The target is a Crinkler effector N-terminal domain-containing protein from the fungus Suillus, and the sequence used may be just one domain of it. Its binding site consists of exposed strand edges and the helices and loops around them.

Target sequence: MSGPLRLKLNCIVLGDNPRRIFPVDIEQTEIVGDLKEVIKDKKRPEFDHVATDRLELWKVDLPIDEMIEHNLNNLTLDPTKSLSPVDEIVEIFPNAPPRKYLHIIVQCPPAVSSGPLHLKLNCIVFGDDPRHIFPVDVERTKTVGDLKNVIKVAKKPEFDHVAADRLDLWKVSDLMPTVEC

The starting design, a 72-residue minibinder: SELDRINLKAWIQAKNKSSFKALPSNLLMIVSLKPEEEEEETEEEKKKKKKKVKKAAKKLVKKLKKLYKKNQ

Predicted structure:
Amino acid sequence: MSGPLRLKLNCIVLGDNPRRIFPVDIEQTEIVGDLKEVIKDKKRPEFDHVATDRLELWKVDLPIDEMIEHNLNNLTLDPTKSLSPVDEIVEIFPNAPPRKYLHIIVQCPPAVSSGPLHLKLNCIVFGDDPRHIFPVDVERTKTVGDLKNVIKVAKKPEFDHVAADRLDLWKVSDLMPTVEC
Amino acid sequence: SELDRINLKAWIQAKNKSSFKALPSNLLMIVSLKPEEEEEETEEEKKKKKKKVKKAAKKLVKKLKKLYKKNQ
Repeated sequence: MSGPLRLKLNCIVLGDNPRRIFPVDIEQTEIVGDLKEVIKDKKRPEFDHVATDRLELWKVDLPIDEMIEHNLNNLTLDPTKSLSPVDEIVEIFPNAPPRKYLHIIVQCPPAVSSGPLHLKLNCIVFGDDPRHIFPVDVERTKTVGDLKNVIKVAKKPEFDHVAADRLDLWKVSDLMPTVEC
Repeated sequence: SELDRINLKAWIQAKNKSSFKALPSNLLMIVSLKPEEEEEETEEEKKKKKKKVKKAAKKLVKKLKKLYKKNQ
């Protein structure tokens, strides 16, 4: 045999715009766990903070046409029907699927959105080198003022002479363009 | 101040719209110091400060993308 059948699967991260559909190449003899690794590599660094086995995948059969955004917005994913990491790709796609279809939905687990009581924030002092980024861990129920105190502790002794309310905090998301295709 | 009283969950979720997906932008923060004597900042001073921080944020993101690729 010259080799196993190689499939091209159209994938999207749940909640992304249809413009961001991306193809992934996989062999039928590989397993879903391998597919998760390929997806993670293709989307690097988006999922670098997440162990590969925490990604959830669903098989879908949605035509990529003018209705795709509507169909994605109305999609209900059954959490009990996510793909098993040990299943072979051939068990899920025994034949090459239609090329103008969306085949896989990727979801990062909700541990960031609903799980832990803590936020891990990456902070940097204005003008400092990116290699000096420091993490700060703070409870979601705390205030911005509390965050300033935690930052002072994390950077001791740099801000010991400064009251916490003298710190200005800037979310990078607020400073970057909001929308661009 | 009034911002200091805002709950972190609400503050992080507010303005969580960004085209920047290489790093979770709501998890990346720049820390700067206010002047020791905080007199009222003019609208021009506030705009100038925000522009400087915005430029720094763009440089930071660019450098992080380079470092990230290098370590992979």

Binder residues 28 to 33 form a strand that pairs with target strands on both sides, along N122 to F126 and D168 to V172. The binder's helix covers target F126 and W170, and its long N-terminal loop reaches target V144. All structures here, and all verdicts on whether binding rises, falls or holds, are computed rather than measured. Each mutant is made from the reference, the best design so far.

Mutant 1 combines D4F, A14E and K34Q. In the starting binder, D4 forms a salt bridge with target K148, the A14 backbone bonds to target K171, and K34 lies against target R166 and D168. The predicted interaction suffers. No reliable pose emerges, so the lost salt bridge is only one possible cause.

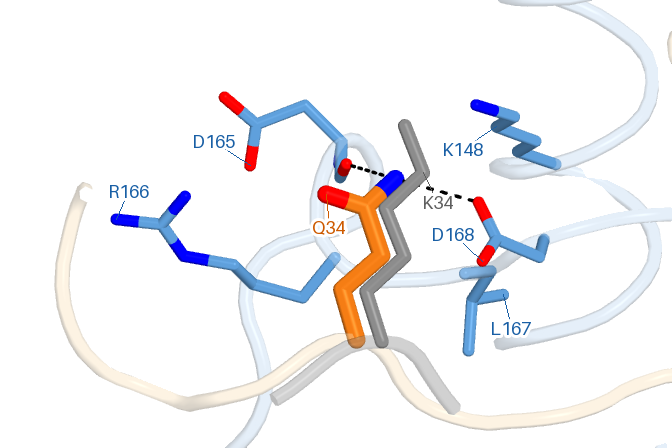
K34Q near target K148 and D165 to D168, with the old side chain gray, the new one orange and target residues blue. Dashes in these pictures mark polar contacts in a single prediction; a bond that most other predictions lack is treated as absent in the text.

Mutant 2 carries K34D, at that same position, and Q72S, where the binder has no lasting contact. Compared with the reference, it produces looser predicted binding. The pose is again uncertain. Aspartate may be repelled by target D165 and D168, although its effect is not isolated.

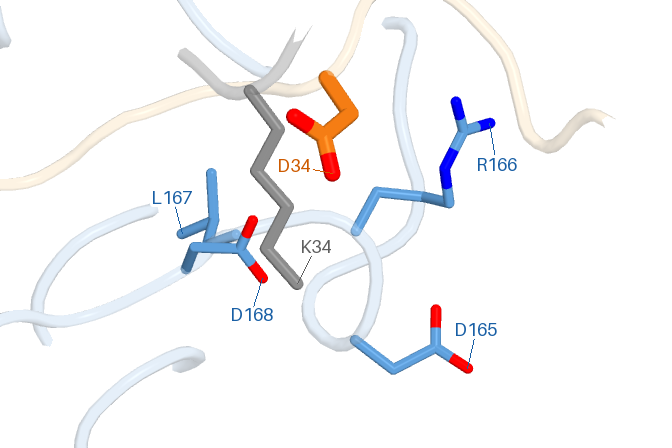
K34D beside target D165, R166, L167 and D168.

Mutant 3 introduces A10N, I12Y and S32T. Binder A10 has no steady partner, I12 grazes target L119 and K171, and S32 touches target F126 and hydrogen-bonds to W170. Its modelled binding is superior, and it becomes the reference. Y12 packs against target L119, L121 and K171, while T32 keeps its hydrogen bonds and adds packing on target W170. N10 stays unengaged, so the added bulk at 12, 32 or both probably helps.

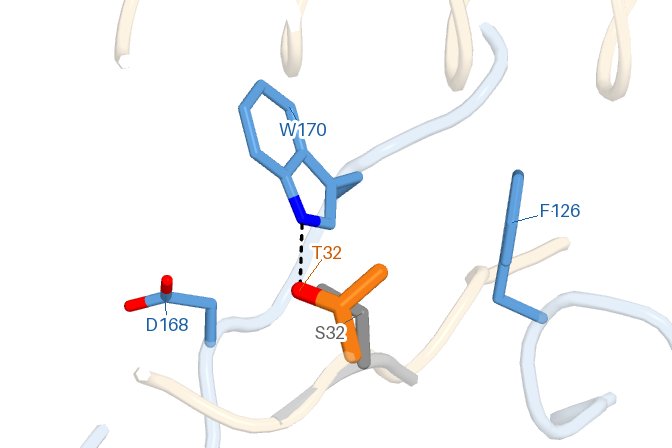
S32T with target F126, D168 and W170.

Mutant 4 pairs L8D with K63F. Binder L8 fills a hydrophobic pocket lined by target V138, V144 and L147, and K63 rests on target P130. The computed interaction is essentially unaffected, and the reference stays. D8 only brushes target V144, F63 meets target P130 and R131, and the binder's N-terminus moves to target W170, K171 and S173. These new contacts may compensate for those leucine made.

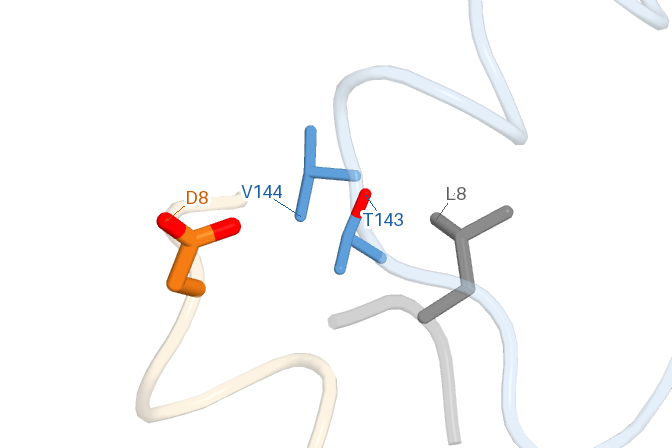
L8D near target T143 and V144, with the old binder overlaid on the new pose.

Mutant 5 carries L27K and L28N. Both binder leucines bond through their backbones to the target, with L27 packing on target L121 and L28 on target N122 and V172. Predicted binding is far looser. No dependable pose is found, but polar side chains plausibly weaken the hydrophobic cover at the start of the strand.

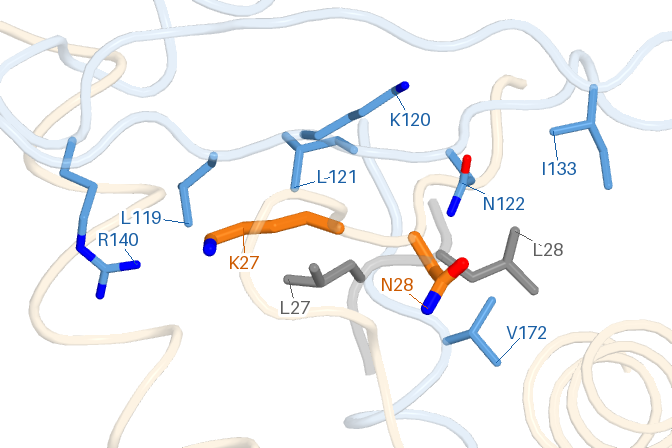
L27K and L28N overlaid on the earlier pose, near target L121, N122 and V172.

Mutant 6 combines L8A, Y12L and S18E, altering the binder's pocket leucine, the tyrosine on target L119, L121 and K171, and an unengaged serine. Against the reference, its computed binding is inferior. The pose shifts, A8 and E18 find no stable partner, and L12 merely grazes target W170. Since mutant 4 tolerates losing L8, the missing tyrosine may contribute.

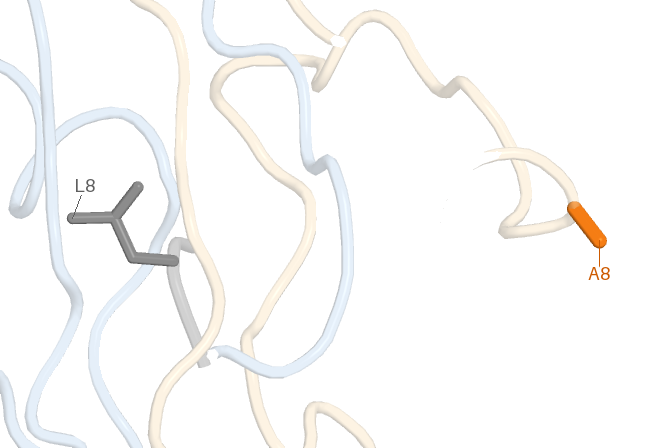
L8A, with the old binder overlaid on the new pose and no target residue close enough to draw.

Mutant 7 introduces L28K, at the binder leucine on target N122 and V172, and L60A, at a helix leucine on target I124 and P130. The predicted interaction suffers severely, and no trustworthy pose results. Together with mutant 5, this suggests that position 28 prefers a nonpolar side chain, though neither mutant changes it alone.

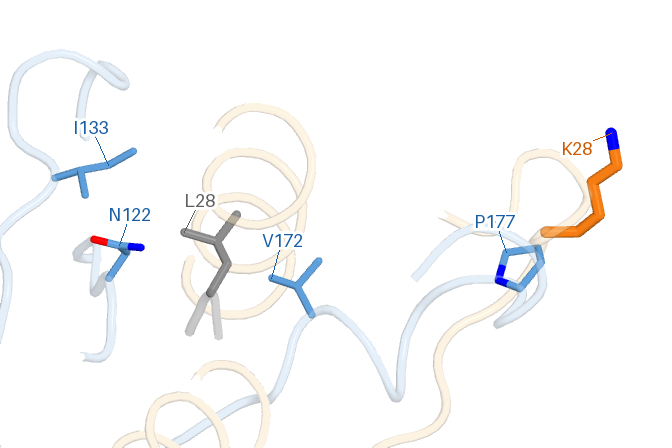
L28K overlaid on the earlier pose, among target N122, I133, V172 and P177.

Mutant 8 pairs N7E with L33I. Binder N7 touches target T141, and L33 touches target F159. The substitutions produce looser modelled binding. I33 still meets F159, but E7 loses its partner and binder D4 leaves target T143 and G145. That departure also occurs without penalty in mutant 4, so the contacts give no clear explanation.

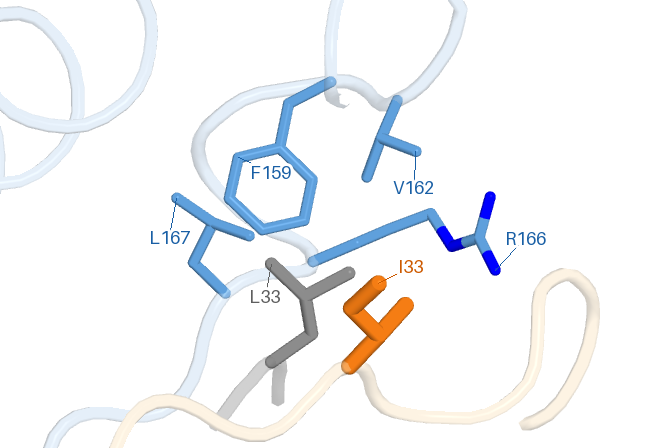
L33I near target F159, V162 and R166, with the old binder overlaid on the new pose.

Mutant 9 carries N7A, L8S and L27T, replacing binder residues that touch target T141, the V144 pocket and L121, respectively. Its predicted binding is inferior to the reference. A7 and S8 lack steady contacts, and T27 keeps its backbone bond while packing on target K171. The loop rearranges so that binder N16 replaces D4 at target T143 and G145, perhaps without making up for the leucine.

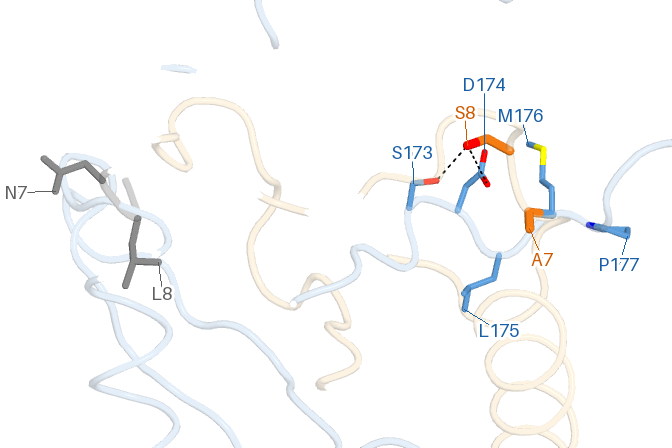
N7A and L8S near target S173 to P177, with the old binder overlaid on the new pose.

Mutant 10 combines N16S, T32I and K50L. In the reference, N16 is unengaged, T32 hydrogen-bonds to target W170, and K50 packs on target W170 and L175. The computed interaction suffers. The pose shifts, I32 packs on W170 without the hydrogen bond, and L50 loses L175. Isoleucine resembles threonine in shape but lacks its hydroxyl, which may account for part of the decline.

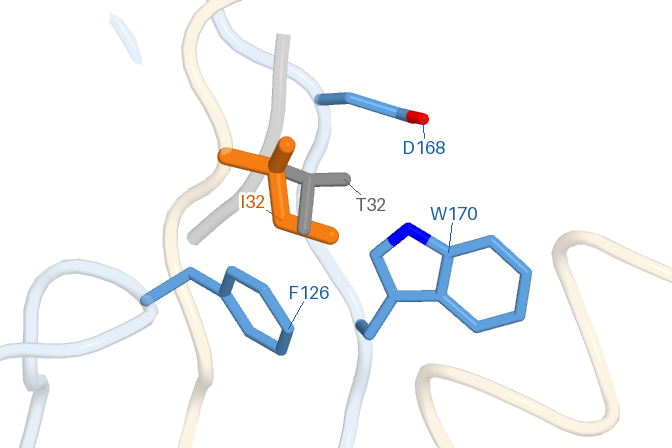
T32I with target F126, D168 and W170, the old binder overlaid on the new pose.

Mutant 11 introduces L23I, at a binder position with no regular partner, and K34H, beside target R166 and D168. Predicted binding is about equivalent, so the reference is retained. I23 touches target N122, and H34 preserves the packing and hydrogen-bonds to target D168. Histidine may suit this acidic neighbour better than aspartate does.

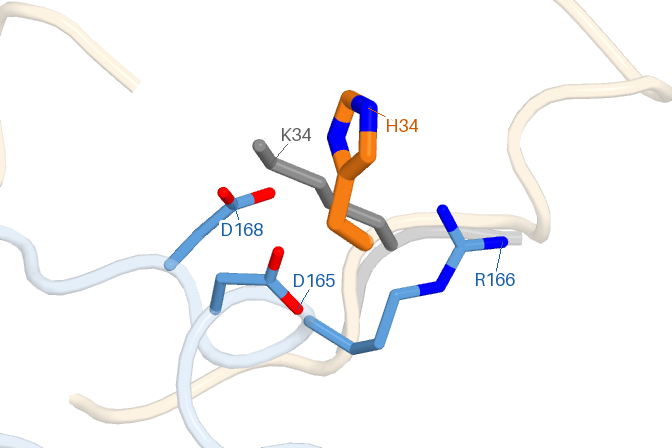
K34H beside target D165, R166 and D168.

Mutant 12 pairs F20L with L27T. Binder F20 has no steady contact, while L27 packs on target L121. Modelled binding is far superior, making this the new reference. The loop rearranges: L20 takes over the pocket of target V138, V144 and L147 and bonds to the target K142 backbone. Binder R5, N10 and W11 gain contacts with target S173, K171 and W170, and T27 packs on K171. Leucine probably fits the pocket better than phenylalanine. L27T does not guarantee a gain, as mutant 9 shows, but may still contribute.

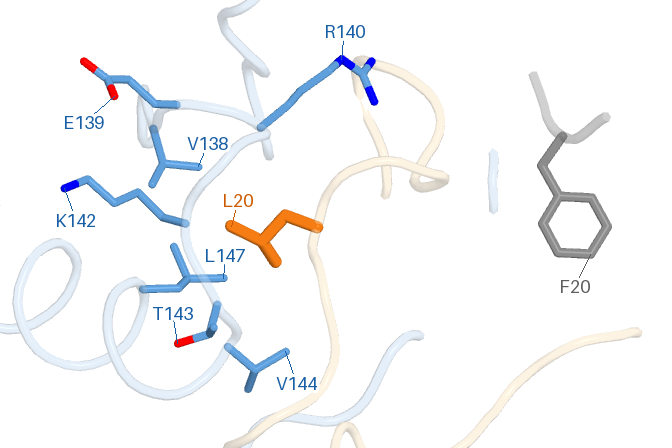
F20L among target V138, K142, V144 and L147, with the old binder overlaid on the new pose.

Mutant 13 carries Y12K, L20I and L64E. Binder Y12 now lies on target K171, L20 occupies the pocket, and L64 skims target P130 and I133. The predicted interaction suffers greatly. K12 keeps its backbone bond but loses its packing, and E64 remains peripheral. I20 reaches target L119 but gives up T143, L147 and the K142 backbone bond. Isoleucine's branching near the backbone may prevent it from seating deeply, though the other substitutions could share responsibility.

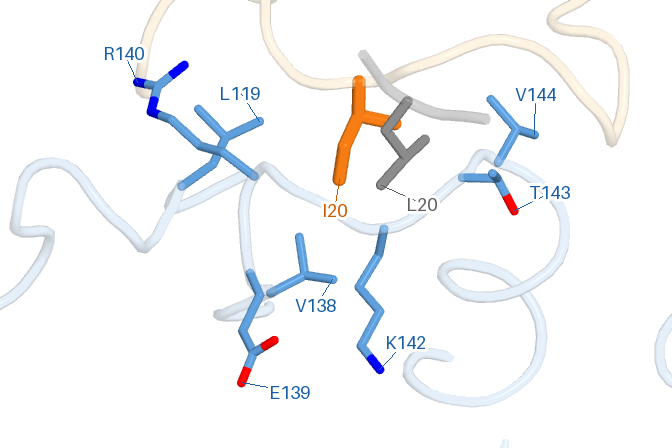
L20I near target L119, V138, K142 and V144.

Mutant 14 combines L8V, S25G and A56G. Binder L8 now packs on target V172, S25 brushes target L119, K120 and R140, and A56 sits on target F126. Computed binding is much looser. V8 and G56 scarcely reach their partners, and binder R5 and N10 lose their backbone bonds. Smaller side chains probably leave gaps, and glycine may also loosen the loop and helix.

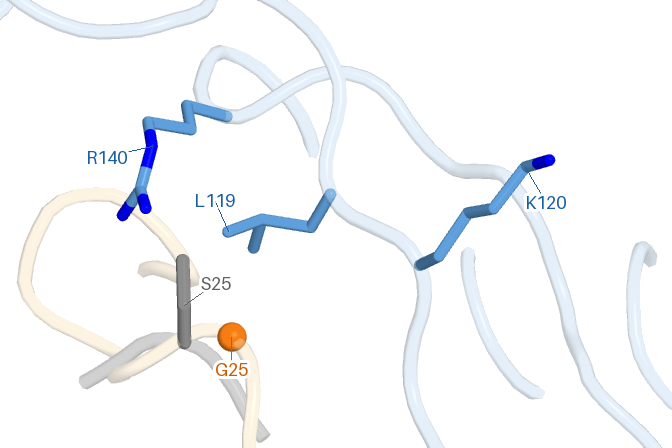
S25G near target L119, K120 and R140.

Mutant 15 introduces K21S and I30M. The binder K21 backbone bonds to target R140, and I30 packs on target F126 and V172. Its predicted binding is superior, and both substitutions are kept. S21 adds a hydrogen bond to the target C108 backbone, while the longer, flexible M30 also reaches target I124. Either addition could explain the gain.

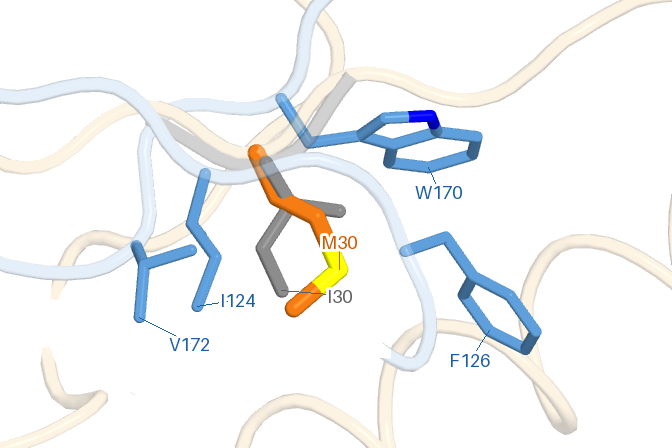
I30M among target I124, F126, W170 and V172, with the old binder overlaid on the new pose.

Mutant 15 is the best design overall, with a confidently modelled interface and far better predicted binding than the start. It carries A10N, I12Y, F20L, K21S, L27T, I30M and S32T.

Final sequence: SELDRINLKNWYQAKNKSSLSALPSNTLMMVTLKPEEEEEETEEEKKKKKKKVKKAAKKLVKKLKKLYKKNQ

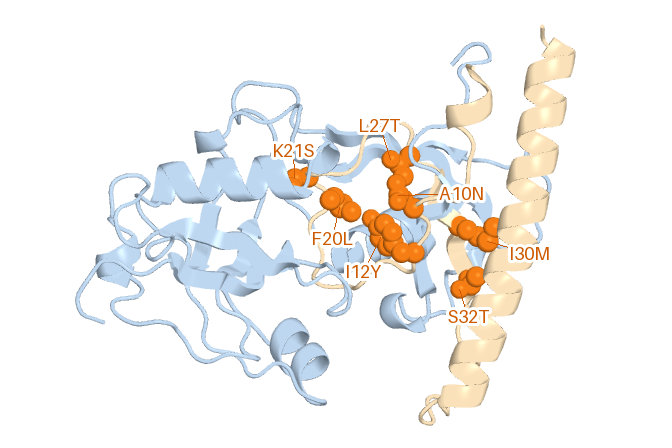
The final complex, with the target pale blue, the binder pale orange and the changed side chains as orange spheres.

For this target, the predictions favor a binder strand paired on both sides, with leucine at 28, methionine at 30 and threonine at 32 covering target I124, F126, W170 and V172. They favor leucine at binder position 20 in the V138, V144 and L147 pocket, tyrosine at 12 against target K171, and small hydroxyl-bearing residues at 21 and 27. Binder position 34 accepts lysine or histidine. They disfavor polar residues at binder position 28, aspartate at 34, isoleucine at 20 or 32, and shrinking helix residues 56 and 60. Because every substitution is tested alongside others, each of these preferences remains an inference.